# Side-chain changes in an antibody against a nuclear transport factor 2 family protein

The target was a nuclear transport factor 2 family protein from Alphaproteobacteria, and the binder was an antibody Fv.

Target sequence: MPDAAEPDYDHLLRANLERVFNQRDGDARAAALAELYVDAPVMYEPDAIVEGRAAISAVAGALLERFGPDFVFTPDGPAVGHHGLGTLHWHAGPKDGPIAVTGADVAQITDGRIARLWVLLNPPAG

Starting binder: VH: QITLKESGPTLVKPTQTLTLTCTVSGFSTTKVGVNWIRQPPGKALEWLGVIYVDGDTRYNAAFMSRLTITKDNSKNQVVLTMNNMDPVDTATYYCARRDQGSVAYVFAYWGQGTLVTVSS VL: DIQMTQSPSSLSASVGDRVTITCKASQDIYNLLAWYQQKPGKAPKLLIYDASSRYTGVPDRFSGSGYGTDFTFTISSLQPEDIATYFCQQGSINNITFGQGTKLEIK

Computed backbone of the complex, before any changes:
């Protein structure tokens, strides 16, 4: 078993969801990215590769703007991980409205920070 | 049948505090949030704010310094409190609920509205 | 806040006419635009959401189109019961805002 260097996957991935992807204040979001991410992170979405903290911040802001003022991501249980790989399942939609999408974040952690983030979307239920 | 109904005073003096109650039926305030929207005579609708299922609120920035929305889930009631009323606040006040079947932030259910006149 | 500008402010038309009302947003709101009908003394009724989708029970003579900043609402064949004021609404950014309305009358 790795020793005391293991990151707190649940804290990191929940904080990312709440303080980056649910954060509508651009300055607060940038501060959270500086705390939670490495200097040159990469985020992988189904249709895009997003490089750098500033670009990730812009994508998160645009997403929230596009889906309206009460759109929110909600974790579906704790994040789990080991050996520098963590995952958190979530659902998202308007805060008192229908679930619009479900998915998972998969993060590669380096020195206690997110280095790479895969945003995986579940297909629509059938 | 989903209904919302506004109640409270129809005449308020300048500087006084307005308190309006929205009583809902056909749904529960534990399951969907309730919005307040007003319409000054002959003018556009103005969204005031929302109280969500969990009790969090969101307010129109133009009104947030004097606006409070609270609720009592056991009575299915949502209360609007607006301080320091002025004659420009004369309007019909509505409570409204979003459509829960769509992602769009639109209001499918409205109360009948109550006209509040602010004058000396 | 996003400004919503409707035109015209009032309109007079005959039964059977095609009626067109426009709404312009001060910045890009994508397709996040709704249209409402409001009769005197009544609350608004939702007609169109997401710029072009009819809400449940809305007759097909009502339609909407547009994307970005310029939006159009159309009544394909005006009926006597369509006398009302029509409003657009944006729900994209920050506060929800509404257009000032177009009052529609029958000649």

The site comprised the end of a target helix (Glu65 to Phe67), the loop after it (Gly68 to Asp70), and a separate stretch from Pro94 to Ala100, whose loop carried Lys95 and Asp96. Binder residues are marked VH or VL and numbered sequentially along each chain; unmarked residues belong to the target. All structures were generated by a model, and the effects on binding were predicted from them, not measured. Each candidate was compared with the parent sequence, the best design up to that point.

## 1. VL Gly91→Ile

VL Gly91, in CDR-L3, only grazed Gly68 and Pro69 of the target. Putting isoleucine there was predicted to make binding weaker, and the parent sequence stayed.

The candidate could not be placed reliably on the target, so its contacts were unknown. A branched side chain may have found too little room where glycine lay beside the target loop.

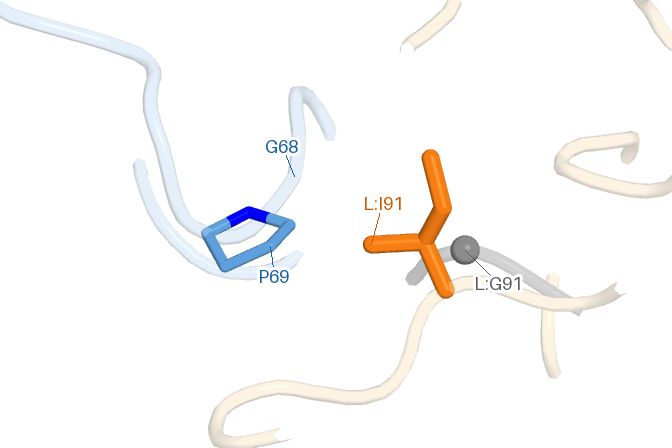
VL Gly91→Ile beside target Gly68 and Pro69, with the old residue in gray, the new side chain in orange and the target residues in blue. Only one of the repeated predictions is pictured each time, with dashes for its possible hydrogen bonds; the text follows the consensus of the predictions, so the two can differ.

## 2. VH Arg98→Glu

In CDR-H3, VH Arg98 formed a salt bridge with Asp70 and rested against Pro94. Modelled binding strength for the glutamate candidate was lower than for the parent sequence, so arginine remained.

No trustworthy bound structure emerged. Reversing the charge probably turned an attraction to Asp70 into a repulsion.

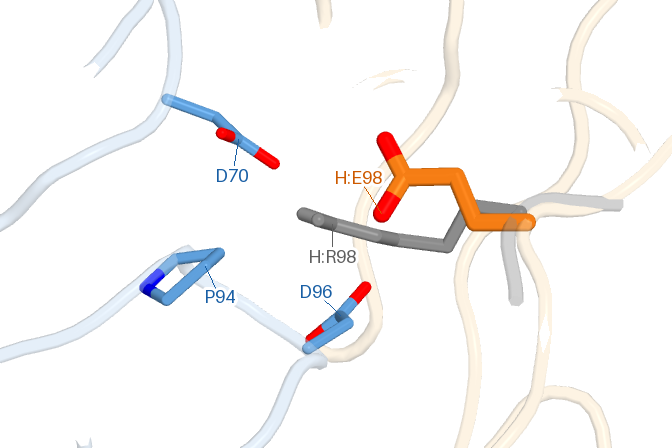
VH Arg98→Glu, overlaid on the parent's pose, with target Asp70, Pro94 and Asp96.

## 3. VH Val53→Ser

VH Val53, in CDR-H2, lay against Asp96 and hydrogen-bonded to it through its own backbone. The predicted affinity conferred by serine exceeded that of the parent sequence, and this candidate became the new parent.

Serine kept the backbone bond and added a side-chain hydrogen bond to Asp96. A small hydroxyl donor likely suited the carboxylate better than valine's methyl groups, which can screen a charge from water but cannot replace the lost hydrogen bonds.

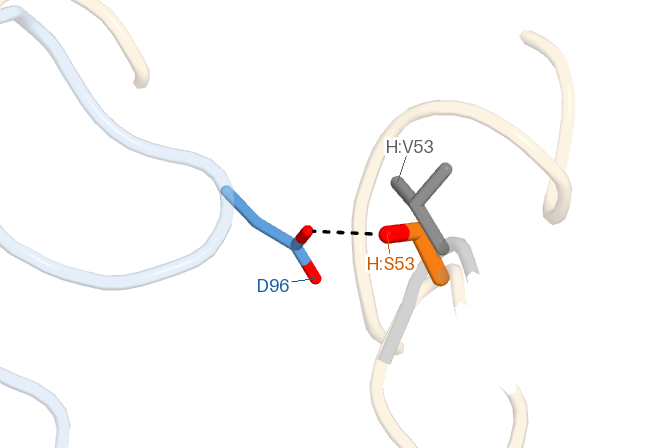
VH Val53→Ser beside target Asp96.

## 4. VH Gln100→Arg

VH Gln100, in CDR-H3, made a hydrogen bond to the backbone of Asp96. Introducing arginine was expected to make little difference to binding, and the change was not kept.

Arginine only brushed Asp96, Gly97 and Pro98, and the salt bridge from VH Arg98 to Asp70 also disappeared. The contacts did not explain why these losses cost so little.

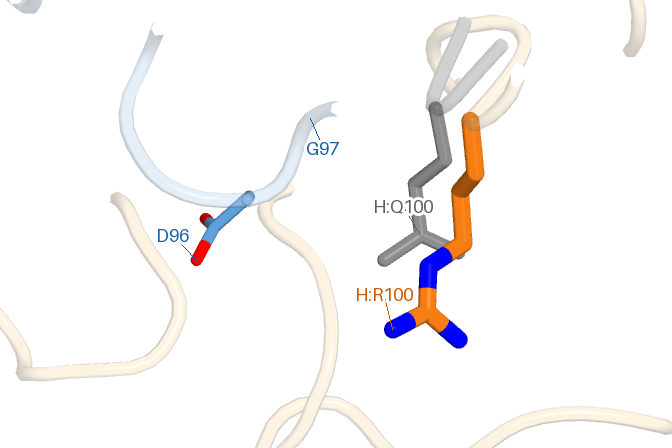
VH Gln100→Arg with target Asp96 and Gly97.

## 5. VH Gly101→Glu

The next CDR-H3 residue, VH Gly101, had only glancing contact with Pro98. Computed binding strength with glutamate was about level with the parent sequence, which was retained.

Glutamate likewise just reached Pro98, suggesting that this position lay at the rim of the interface. Elsewhere, Asp70 lost its salt bridge to VH Arg98 but gained one to VH Arg58, along with a hydrogen bond to VH Tyr52. These shifts may have offset each other.

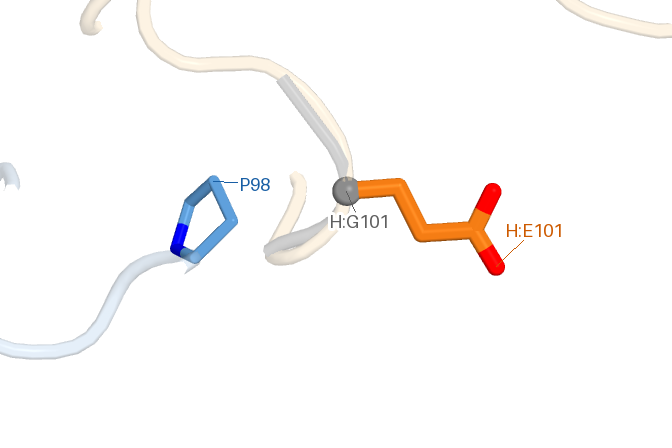
VH Gly101→Glu near target Pro98.

## 6. VH Asp54→Leu

VH Asp54, in CDR-H2, formed a salt bridge with Lys95, as did nearby VH Asp56. The modelled affinity with leucine trailed that of the parent sequence, so aspartate stayed.

Leucine found no consistent partner on the target. Asp70 again traded VH Arg98 for VH Arg58 and bonded to VH Tyr52, while VH Arg98 settled against Asp96. Since a similar rearrangement had been tolerated in the previous candidate, the missing charge pair with Lys95 was the likelier cause.

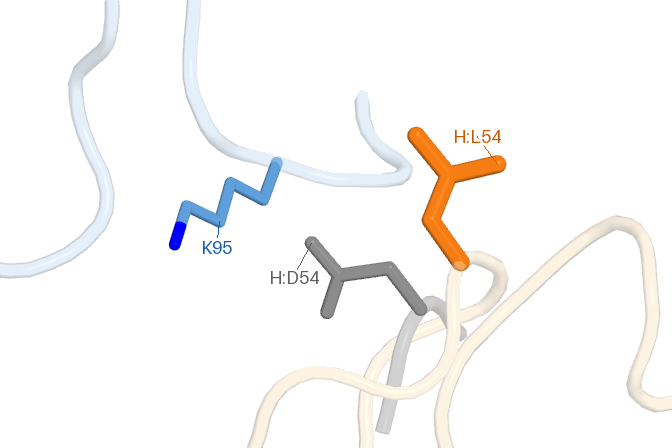
VH Asp54→Leu with target Lys95.

## 7. VH Ser53→Asp

The recently adopted VH Ser53 held Asp96 through both its backbone and its hydroxyl. Placing aspartate there was predicted to make binding far weaker, and serine was kept.

The model gave no dependable arrangement for the complex. The residues tried here nevertheless fitted one interpretation: Asp96 favored a hydrogen-bond donor, tolerated a small nonpolar group and repelled another negative charge.

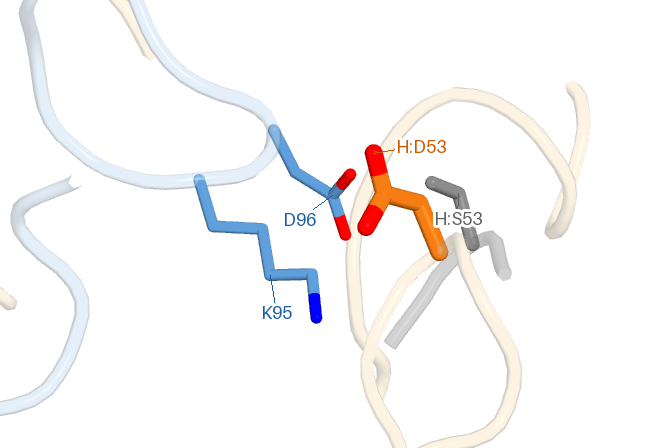
VH Ser53→Asp, overlaid on the parent's pose, with target Lys95 and Asp96.

## 8. VH Ser102→Leu

VH Ser102, in CDR-H3, lightly touched Pro94 and Pro98. Predicted binding strength for the leucine candidate was higher than for the parent sequence, and the change was carried forward.

Leucine touched the same prolines just as lightly, so its own contacts did not account for the gain. The differences lay elsewhere: VH Tyr52 hydrogen-bonded to Asp70, VH Arg98 bonded to the backbone of Lys95, and VL Tyr30 leaned against Glu65. Leucine may have acted indirectly, by altering how CDR-H3 and its neighbors sat on the target.

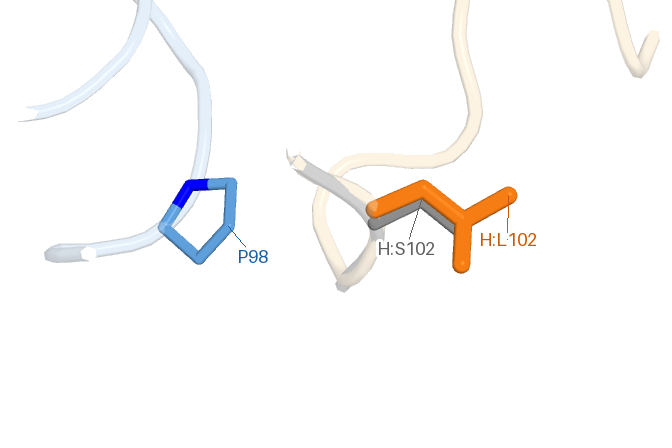
VH Ser102→Leu near target Pro98.

## 9. VL Leu32→Asn

In CDR-L1, VL Leu32 rested against Arg66 near the end of the target helix. The computed affinity conferred by asparagine exceeded that of the parent sequence, making this candidate the new parent.

Asparagine hydrogen-bonded to the backbone of Glu65 and Arg66. Carbonyls in the last turn of a helix often lack partners within it, so an amide donor plausibly suited this spot better than a hydrocarbon. That apparently outweighed losses elsewhere: VH Arg98 gave up its contacts with Pro94 and the Lys95 backbone, and VL Asn31 lost a hydrogen bond to Arg66.

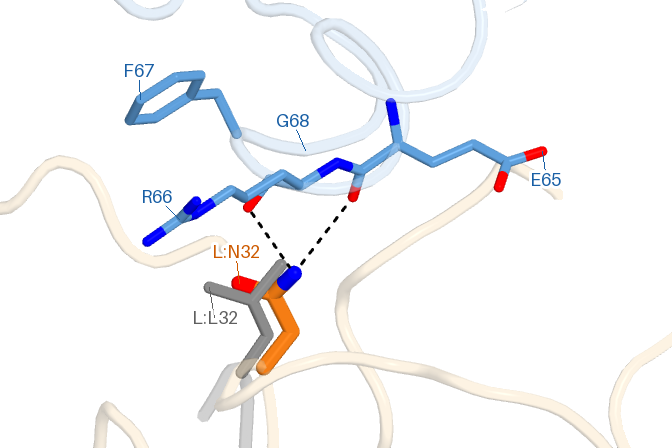
VL Leu32→Asn with target Glu65, Arg66, Phe67 and Gly68.

## 10. VH Asp54→Tyr

VH Asp54 still formed its salt bridge with Lys95. Substituting tyrosine was expected to make binding far weaker, and the parent sequence stood.

The candidate's position on the target was too uncertain to assign contacts. Like leucine, tyrosine removed the negative charge facing Lys95, the probable common fault. Its larger ring may also have crowded the site.

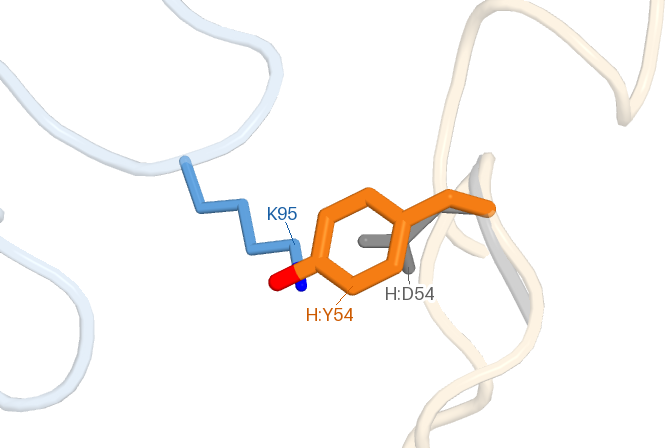
VH Asp54→Tyr, overlaid on the parent's pose, with target Lys95.

## 11. VH Val103→Pro

VH Val103, in CDR-H3, made nonpolar contact with Pro94. Modelled binding strength for the proline candidate was far lower than for the parent sequence, so valine remained.

The new residue only skimmed Pro94 and Pro98. Proline restricts the backbone and lacks an amide hydrogen, so a distorted CDR-H3 may have compounded the looser packing.

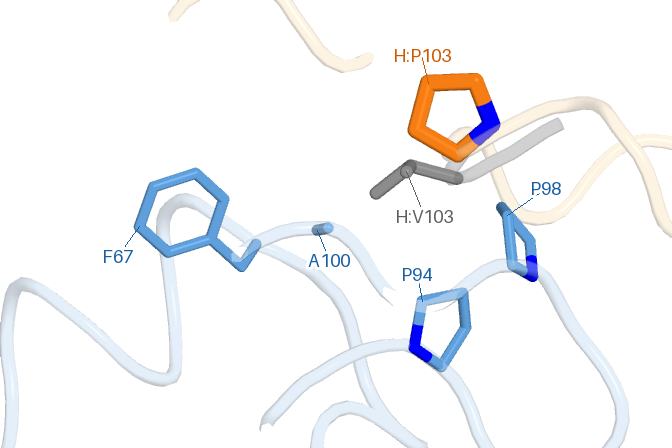
VH Val103→Pro with target Phe67, Pro94, Pro98 and Ala100.

## 12. VH Val32→Thr

VH Val32, in CDR-H1, made marginal contact with Asp96. The predicted affinity with threonine roughly equalled that of the parent sequence, and the change was not adopted.

Threonine's contact with Asp96 was just as faint. It resembles valine in shape, and its hydroxyl gained no bond to the target. Being near the aspartate was presumably not enough without suitable distance and direction.

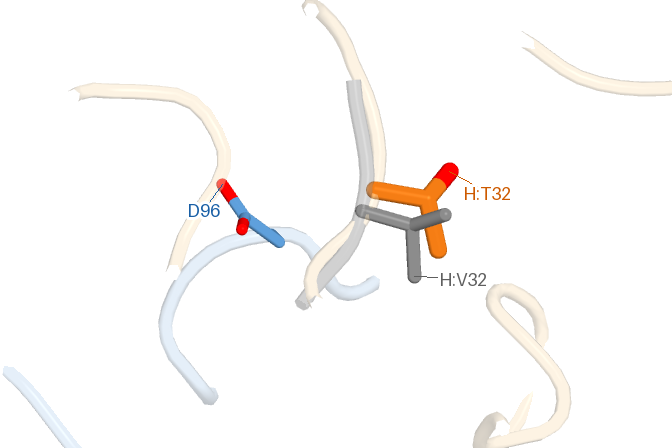
VH Val32→Thr near target Asp96.

## 13. VL Ser92→Lys

VL Ser92, in CDR-L3, hydrogen-bonded to the backbone of Glu65. Putting lysine in its place was predicted to weaken binding greatly, and serine stayed.

Lysine lost that bond and merely brushed Glu65, Arg66, Gly68 and Pro69. VL Tyr30 no longer lay against Glu65, VL Asn32 lost its bond to the Glu65 backbone, and VH Tyr52 lost its bond to Asp70, although VH Arg98 regained contact with Pro94. The long side chain probably could not fit where serine had, and so disturbed the surrounding interface.

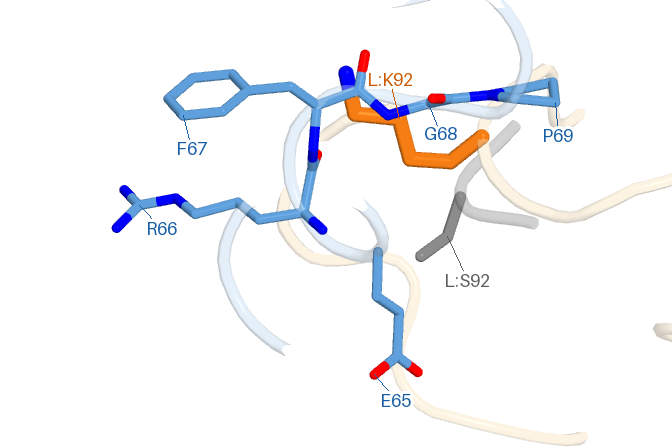
VL Ser92→Lys with target residues Glu65 through Pro69.

## 14. VH Tyr52→Lys

VH Tyr52, in CDR-H2, lay against Asp70, Lys95 and Asp96 and hydrogen-bonded to Asp70. The computed affinity with lysine fell far behind that of the parent sequence, so tyrosine was retained.

No reliable complex was obtained. Although lysine might seem suited to the nearby aspartates, a flexible chain probably could not replace a ring spanning both target loops, and its charge may have been repelled by Lys95.

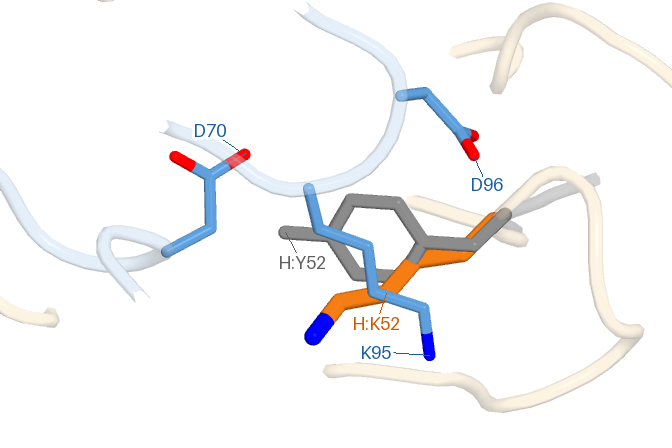
VH Tyr52→Lys, overlaid on the parent's pose, with target Asp70, Lys95 and Asp96.

## The resulting design

The best design of the series carried VH Val53→Ser + VH Ser102→Leu + VL Leu32→Asn. It was predicted to bind far better than the starting binder, and its interface was modelled with confidence.

Final sequence: VH: QITLKESGPTLVKPTQTLTLTCTVSGFSTTKVGVNWIRQPPGKALEWLGVIYSDGDTRYNAAFMSRLTITKDNSKNQVVLTMNNMDPVDTATYYCARRDQGLVAYVFAYWGQGTLVTVSS VL: DIQMTQSPSSLSASVGDRVTITCKASQDIYNNLAWYQQKPGKAPKLLIYDASSRYTGVPDRFSGSGYGTDFTFTISSLQPEDIATYFCQQGSINNITFGQGTKLEIK

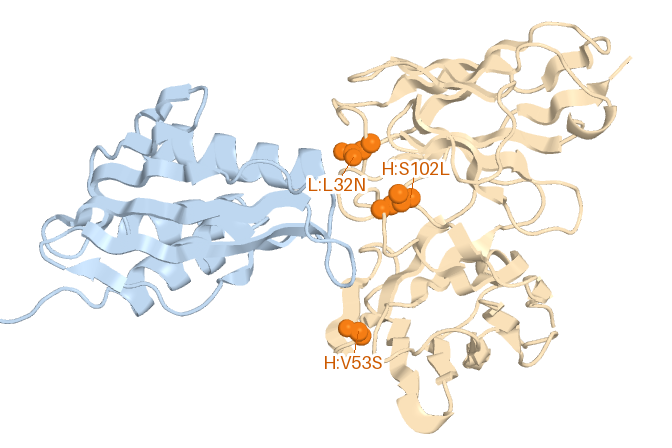
The whole final complex, with the target in pale blue, the binder in pale orange and the side chains that differ from the start as orange spheres.

## What this target wants from a binder

At the charged target loops, the predictions favored matched partners: acidic VH Asp54 and VH Asp56 for Lys95, basic VH Arg98 for Asp70, and aromatic VH Tyr52 between the loops. Asp96 was best served by the small donor VH Ser53, alongside the backbone of VH Gly33. At the helix end, they favored short polar side chains, VL Asn32 and VL Ser92, that bonded to the target backbone. In CDR-H3, they favored nonpolar VH Val103 against Pro94 and, for less clear reasons, VH Leu102. VH positions 32, 100 and 101 were largely indifferent to the changes tried.

The predictions argued against acidic residues at VH 53 or VH 98, bulky neutral ones at VH 54, proline at VH 103, lysine at VH 52, and large replacements for the small VL Gly91 and VL Ser92.